# Side-chain substitutions in a minibinder against a COQ10 START domain protein

The target is a coenzyme Q-binding protein COQ10 START domain-containing protein from a Gemmatimonadota bacterium, possibly just one domain of it.

Target sequence: MTVHTLNRKQLVPGKISDVFRFFENPLNLERITPPWLSFRVVSSTDTTVQLGTRISYRLHWKHFPLNWDSRISAYQKDIGFTDEMTHGPYRSWYHRHLFRSVEGSIEMTDTVHYSLPLGPIGNLVNSLIIRQQLESIFDYRKQAIEEIFGISDT

The binding site brings together strand residues, loops and a helical stretch, and offers a mixture of aromatic, aliphatic and polar side chains. A 64-residue minibinder meets it with two helices.

Starting binder: DKEKIEEMKEQAKEFVETMKELLKEFKEAAEKGNKKKVKKILLEMIEVFTYFVFYFVNYLRQQQ

Predicted complex (target, then binder):
Amino acid sequence: MTVHTLNRKQLVPGKISDVFRFFENPLNLERITPPWLSFRVVSSTDTTVQLGTRISYRLHWKHFPLNWDSRISAYQKDIGFTDEMTHGPYRSWYHRHLFRSVEGSIEMTDTVHYSLPLGPIGNLVNSLIIRQQLESIFDYRKQAIEEIFGISDT
Amino acid sequence: DKEKIEEMKEQAKEFVETMKELLKEFKEAAEKGNKKKVKKILLEMIEVFTYFVFYFVNYLRQQQ
């Protein structure tokens, strides 16, 4: 089973508590997810995430619905949290969110570890399709976050 | 599990409906000679097919 890794970093201005508070509210994911996915939070066991929170999402690929369930498997206030897929199209999905102060800005790090069904066929599909889709989603996410928080001076 | 079977049935229905819609768009683009749009629609059909297969494989693994 091949595990793929996507790692993204982004600097935003502001206070770590404000930035973290934005991301610990599952409804705010709708504001930073590409509109072509028609992404919605269907339910959450908590209004803000904590260890063990379960969240259900619905998204679409060209009108084809994709149901996605996640659980928060790690949480530390103002430091980070991890969501792990419990139901969805991937074989595994682990998404770690980290936040730290860097030279008057907040550095956000997204690390995604994922694997696909079908072994070698999944690896080919990743290289041709899935990785590029994920890169596009995170490119949109970066831009949406900049619109919300502004651009850091570096 | 009845919930998982019903979810899979709903996904199969949505897959068929989505592919029908994409085939209609494909035919329209092909009739107009829009080669770029034809390629885009083919890639979208492959993507939808891929996600459906991934869900189905995961469903079969859980039934074992």

All structures and binding outcomes here are computed predictions, with no experimental measurements behind them. Each variant adds binder substitutions to the best design so far, called the template, and is compared with it.

## Variant 1: E47Q and F54M

Binder Glu47 hydrogen-bonds to target Trp61 and Gln133, while Phe54 lies against the target's Pro89, Leu116, Pro117, Val125 and Ile130.

Predicted binding is improved, and both substitutions enter the template. Gln47 touches the same partners without the hydrogen bonds. Met54 trades target Leu116 and Val125 for Tyr90 and Leu118. A flexible methionine may fit this hydrophobic patch better than a rigid ring, though its effect cannot be separated from that of Gln47.

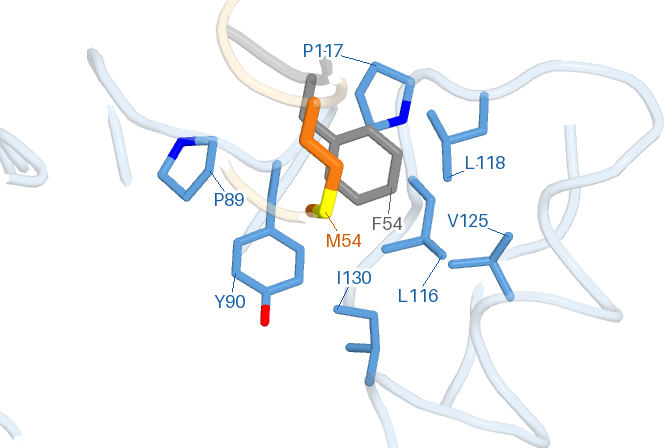
F54M near target Pro89, Tyr90, Pro117 and Ile130, with the old side chain gray, the new one orange and target residues blue. Throughout, dashed lines are the polar contacts of just the one model drawn; the text goes by what most predictions agree on, which may be fewer bonds.

## Variant 2: F15M and T18I

On the first helix, Phe15 and Thr18 both rest on target Phe64. Thr18 also hydrogen-bonds to its backbone and touches target Lys62.

This pair is expected to reduce affinity and is dropped. Met15 only grazes Phe64, and Ile18 contacts target His63 and Phe64 but has no hydroxyl for the hydrogen bond. Binder Glu21 and Glu25 also lose polar contacts, suggesting a looser fit along this loop.

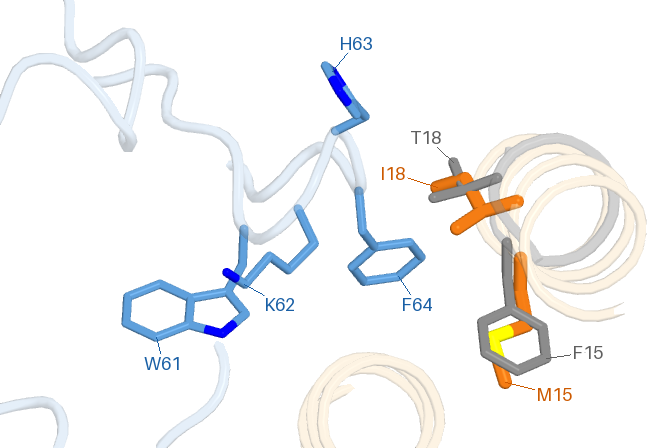
T18I and F15M beside target Trp61, Lys62, His63 and Phe64.

## Variant 3: V53L and Y55L

Val53 scarcely reaches target Leu118. Tyr55 contacts target Leu66, Gly88 and Pro89 and hydrogen-bonds to the Asn67 backbone.

The predicted effect is positive, so both leucines are carried forward. Leu53 now packs against Leu118, and Leu55 sits between target Phe64 and Pro89. Better hydrophobic packing may outweigh the lost hydrogen bond.

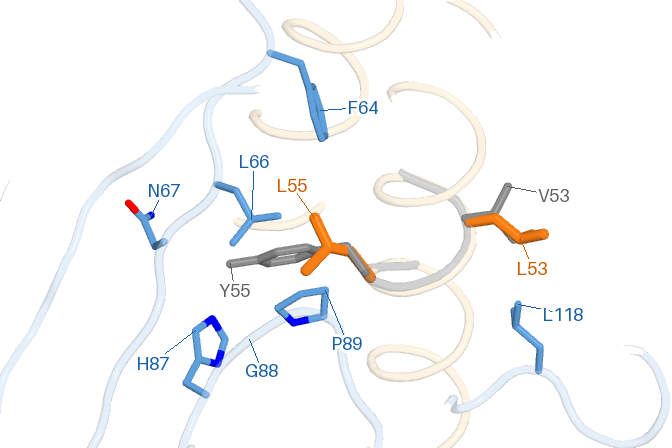
Y55L and V53L with target Phe64, Leu66, Pro89 and Leu118.

## Variant 4: T18V and L22H

Thr18 contacts target Lys62 and Phe64, including the Phe64 backbone, and Leu22 leans on Lys62.

Predicted binding is essentially unchanged, and the template stays. Val18 touches target His63 and Phe64, while His22 takes over the Lys62 contact. Valine resembles threonine in shape, so the hydroxyl appears dispensable in this combination.

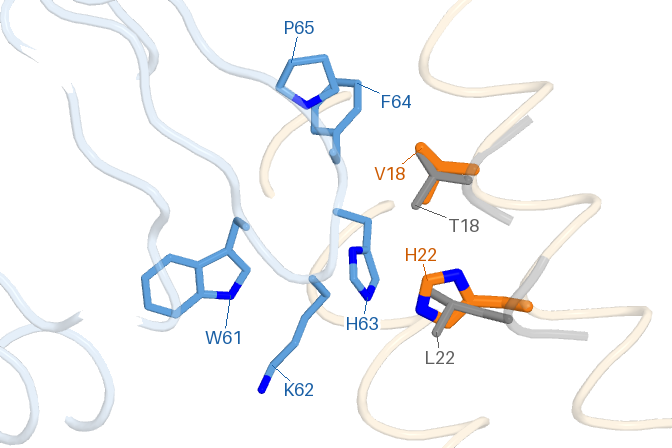
T18V and L22H along the target segment from Trp61 to Pro65.

## Variant 5: V48M, Y51I and R61E

Val48 meets target Trp61 and Phe64, and Tyr51 spans target Trp61, Leu66, Pro89 and Ile130. Binder Arg61 lies against the similarly charged target Arg91.

The variant is predicted to bind much worse and is discarded. Met48 keeps valine's partners, but Ile51 reaches only Leu66. Glu61 forms no salt bridge with Arg91 and just brushes target Pro117. Thinner central packing could contribute, but no single cause is isolated.

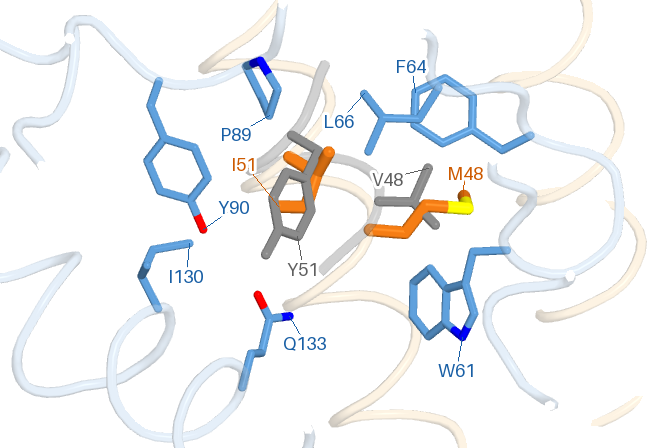
Y51I and V48M facing target Trp61, Phe64, Leu66, Pro89 and Ile130.

## Variant 6: T18V and Y51I

Thr18 sits by target Lys62 and Phe64, and Tyr51 bridges target Trp61, Leu66, Pro89 and Ile130.

The pair is predicted to be tolerated, without displacing the template. Val18 stays on Phe64, and this time Ile51 reaches Trp61, Phe64, Leu66 and Pro89. Isoleucine can therefore serve here, which suggests that variant 5 suffers from V48M, R61E or the combination.

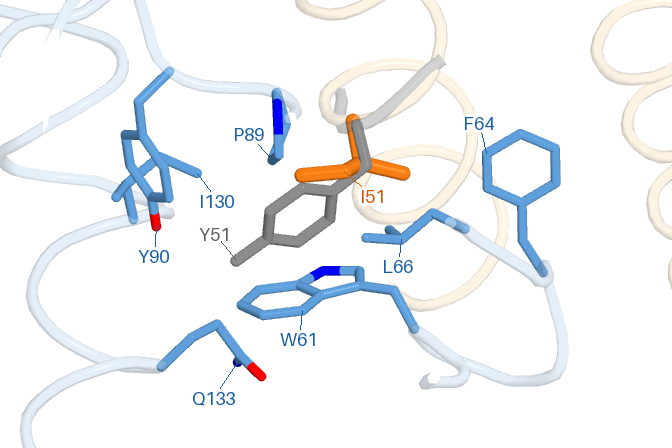
Y51I among target Trp61, Phe64, Leu66 and Pro89.

## Variant 7: E14Y, Y51F and M54L

Glu14 lies on target Phe64 and Pro65. Tyr51 and Met54 share target Pro89 and Ile130, with Met54 also reaching Tyr90, Pro117 and Leu118.

Predicted binding is sharply reduced, and none of the three is kept. Tyr14 adds target His63, but binder Thr18 loses its hold on that loop. Phe51 releases Pro89 and Ile130, and Leu54 retains only Pro117 and Ile130. Even conservative substitutions may uncover Pro89, although the bulky Tyr14 could also be responsible.

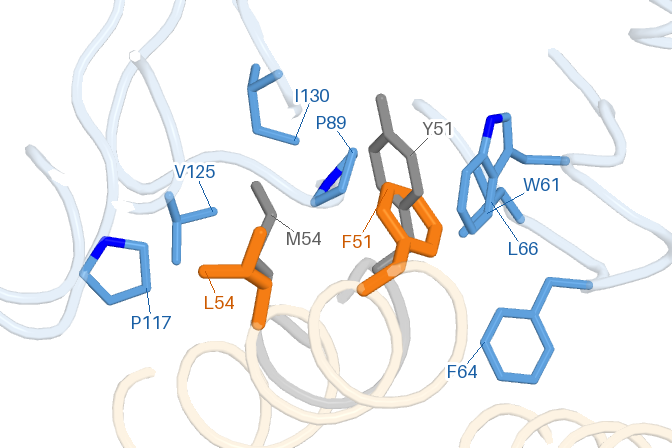
Y51F and M54L near target Trp61, Phe64, Pro89, Pro117 and Ile130.

## Variant 8: I46V and F52H

Ile46 touches target Ile129, and Phe52 touches target Phe64.

These substitutions are predicted to be very damaging, so the template stands. Both new residues keep the same partners, and the contacts offer no explanation. One possibility is that polar histidine suits the surroundings of Phe64, or the binder's own core, less well than phenylalanine.

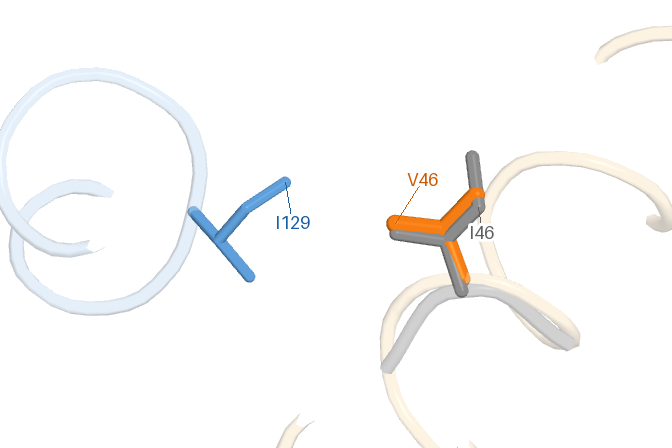
I46V beside target Ile129.

## Variant 9: E14Q and F15Y

Glu14 rests on target Phe64 and Pro65, and neighboring Phe15 also meets Phe64.

The modelled affinity is about the same, and neither substitution is adopted. Gln14 keeps only Pro65, while Tyr15 preserves the aromatic contact. The charge at position 14 seems to matter little in this template.

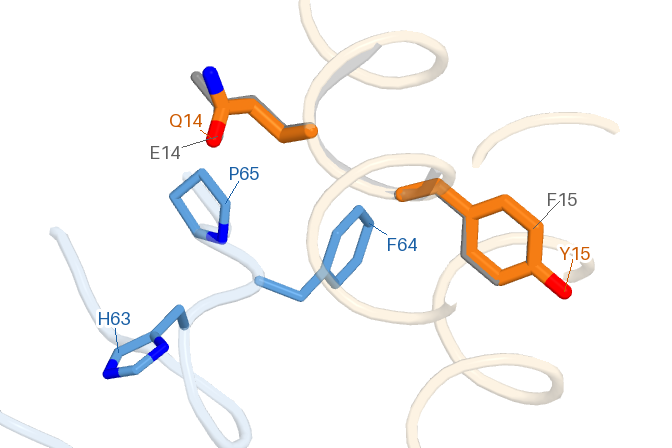
E14Q and F15Y with target His63, Phe64 and Pro65.

## Variant 10: L53S and M54S

Leu53 covers target Leu118, and Met54 fills the patch formed by target Pro89, Tyr90, Pro117, Leu118 and Ile130.

The predicted effect is strongly negative, and the serines are rejected. Ser53 hardly meets the target. Ser54 hydrogen-bonds to the Pro89 backbone but cannot reach Leu118 or Ile130. The new bond probably does not repay the loss of nonpolar burial.

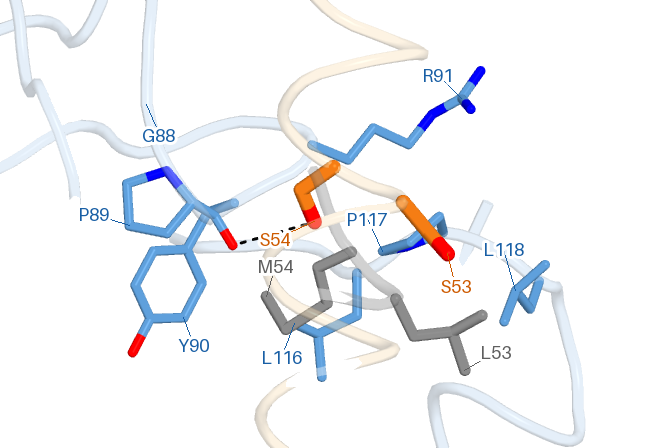
M54S and L53S near target Pro89, Tyr90, Pro117 and Leu118.

## Variant 11: Q11I, E21Q and N58V

Gln11 hydrogen-bonds to the target Pro65 backbone, and Glu21 to target His63. Binder Asn58 bonds to the backbone of target Gly88, Pro89 and Tyr90.

A large drop in affinity is expected, leaving the template as it is. Ile11 keeps a contact with target Phe64, Gln21 has no lasting partner, and Val58 packs against target Pro89, Tyr90 and Pro117. All three positions lose their hydrogen bonds. Valine may be especially costly because it covers backbone polar groups without satisfying them.

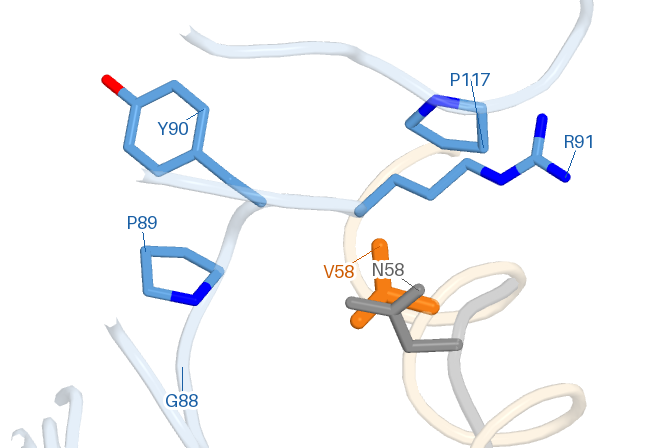
N58V against target Gly88, Pro89, Tyr90 and Pro117.

## Variant 12: E44K and I46Y

Glu44 makes only glancing contact with target Lys62, while Ile46 sits on target Ile129.

This variant is predicted to bind far worse and is set aside. Lys44 places a positive charge against Lys62, and the larger Tyr46 gains no partner beyond Ile129. Charge repulsion is a plausible cause, though the ring may also fit poorly.

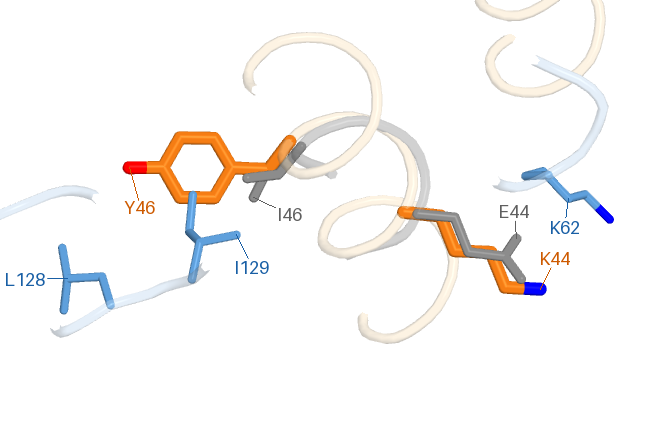
I46Y and E44K with target Lys62, Leu128 and Ile129.

## Variant 13: V48L and N58Y

Val48 nestles against target Trp61 and Phe64, and Asn58 hydrogen-bonds to the target backbone from Gly88 to Tyr90.

Computed binding is greatly reduced, so neither is retained. Leu48 keeps the same partners, but the binder shifts on the target and Tyr58 ends up against target His87, without the backbone bonds. The ring is probably too large for asparagine's place, although Leu48 may contribute to the shift.

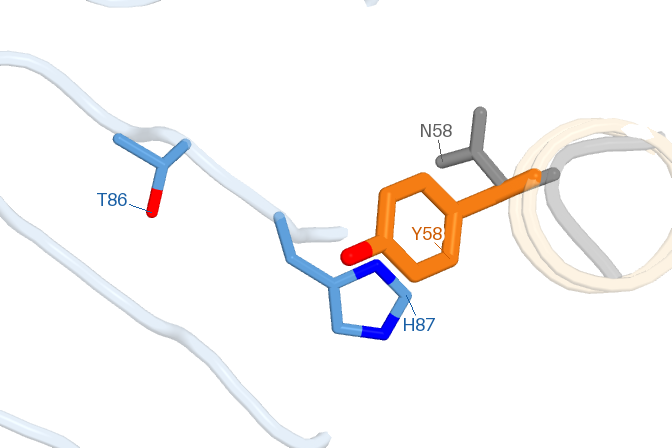
N58Y near target Thr86 and His87, with the old binder superimposed on the new pose.

## Variant 14: E7V and N58A

Glu7 hydrogen-bonds to target His87, while Asn58 engages the backbone of the loop just beyond it.

The pair is expected to reduce affinity and is not carried forward. Val7 makes no steady contact, and Ala58 only skims target Gly88 and Pro117. Valine, tyrosine and alanine at position 58 all lose the backbone bonds, pointing to a need for the amide, though each comes with other substitutions.

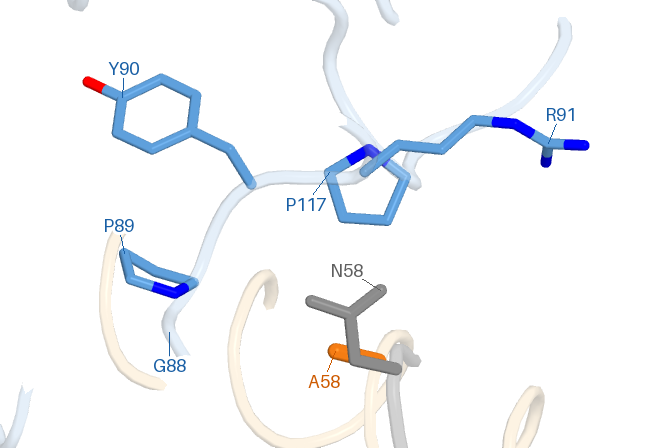
N58A beside target Gly88, Pro89, Tyr90 and Pro117.

## Variant 15: E44D, T50V and V57A

Glu44 lies at the edge of contact with target Lys62. Thr50 touches target Ile129 and Ile130, and Val57 touches target Pro117.

Together these are predicted to be advantageous, and all three join the template. Asp44 forms a salt bridge with Lys62, Val50 packs against target Val125 and Ile130, and Ala57 still meets Pro117. The charge pairing and a more hydrophobic face toward the target helix may both help, even as binder Gln11 and Thr18 lose their bonds to the target backbone.

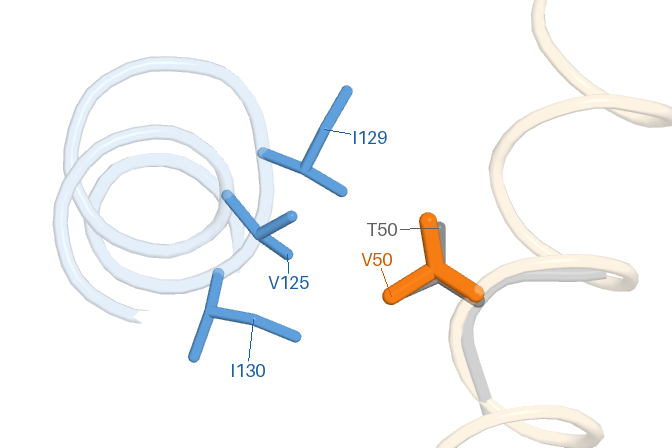
T50V facing target Val125, Ile129 and Ile130.

## Variant 16: F15M and Q47L

Phe15 rests against target Phe64, and Gln47 against target Gln133.

Predicted binding is effectively unchanged, so the template remains. Met15 keeps the Phe64 contact, and Leu47 adds target Trp61, perhaps offsetting the loss of the Asp44 salt bridge and of binder Tyr51's bond to Gln133. Methionine's acceptability here hints that variant 2 suffers from T18I or from the pairing.

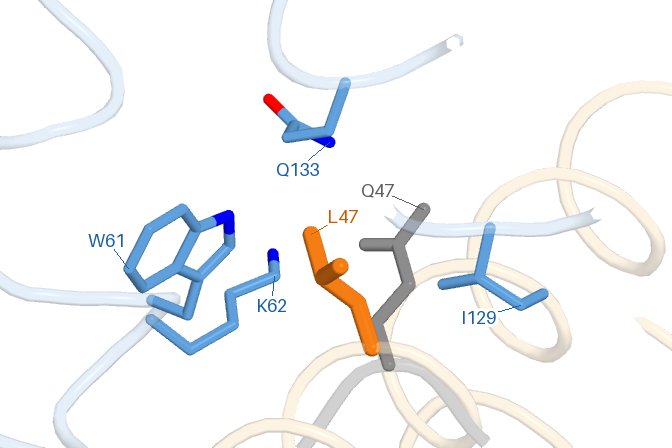
Q47L near target Trp61, Lys62, Ile129 and Gln133.

## Variant 17: F15Y

Phe15, which packs against target Phe64, now changes alone.

The substitution is predicted to be tolerated but brings no clear gain and is not kept. Tyr15 makes the same contact, and its hydroxyl finds no target partner, consistent with variant 9.

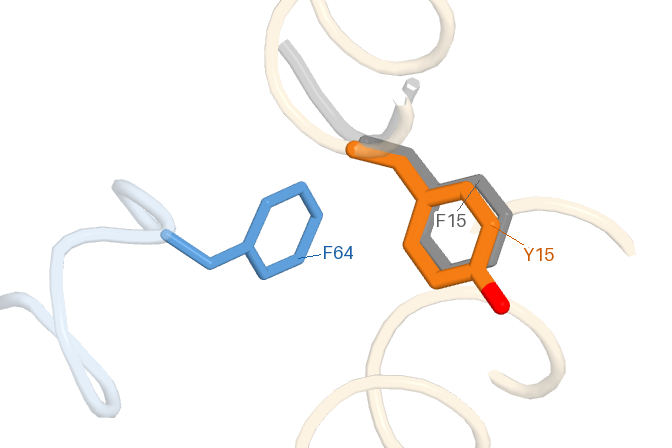
F15Y beside target Phe64.

## Variant 18: L22H

In the current template, Leu22 has no persistent contact with the target.

This substitution is expected to enhance affinity and is adopted. His22 packs against target Lys62 and hydrogen-bonds to its backbone. Binder Glu14 also gains a salt bridge with target Arg58, while Val50 loses its contacts.

In variant 4, alongside T18V, histidine replaces a leucine that already touches Lys62 and makes no hydrogen bond. Its benefit probably depends on surroundings that let it reach the backbone.

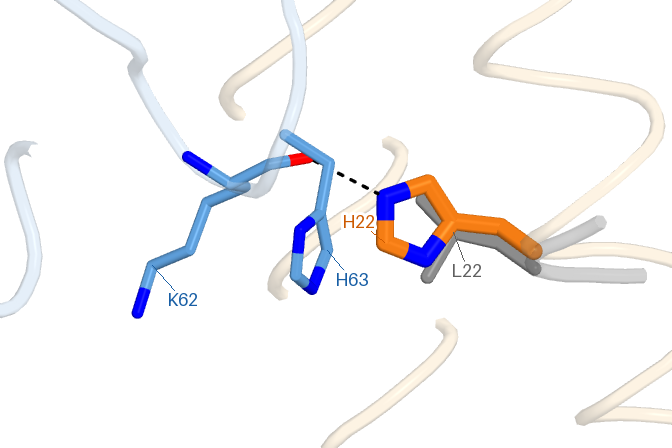
L22H with target Lys62 and His63.

## The resulting design

Variant 18 is the best design overall, combining L22H, E44D, E47Q, T50V, V53L, F54M, Y55L and V57A. It is predicted to bind far better than the starting binder, with a confidently modelled interface.

Final binder: DKEKIEEMKEQAKEFVETMKEHLKEFKEAAEKGNKKKVKKILLDMIQVFVYFLMLFANYLRQQQ

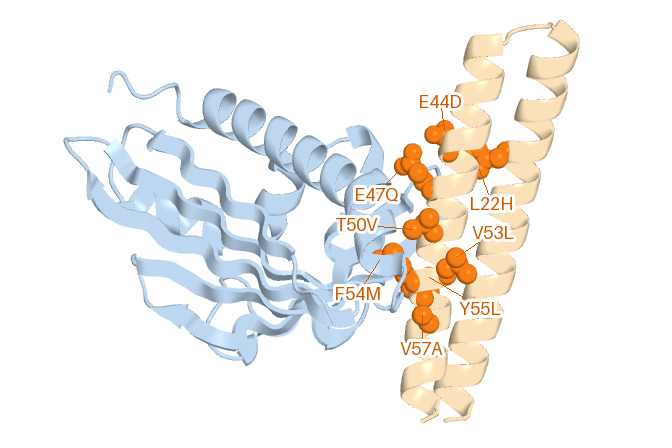
The final complex, with the target pale blue, the binder pale orange and side chains that differ from the start as orange spheres.

## What the target wants from a binder

The predictions favor a hydrophobic center on the binder's second helix. Val48, Tyr51, Phe52 and Leu55 surround target Phe64, while Met54 covers the patch between target Pro89, Pro117 and Ile130. Position 51 can accept isoleucine, and position 15 on the first helix accepts phenylalanine, tyrosine or methionine.

Around this center, the models favor well-placed polar groups. Asn58 supplies a compact amide for the target backbone from Gly88 to Tyr90, and Gln47 bonds to target Trp61 and Gln133, though leucine is tolerated there. Target Lys62 pairs its charge with Asp44 and its backbone with His22, the only gain traced to a single substitution.

The predictions argue against replacing Asn58, shrinking positions 53 and 54 to serine, or placing a positive charge at 44. Larger residues at 48, histidine at 52 and changes to Ile46 also call for caution. Each of these warnings comes from variants with several substitutions, so the individual penalties remain uncertain.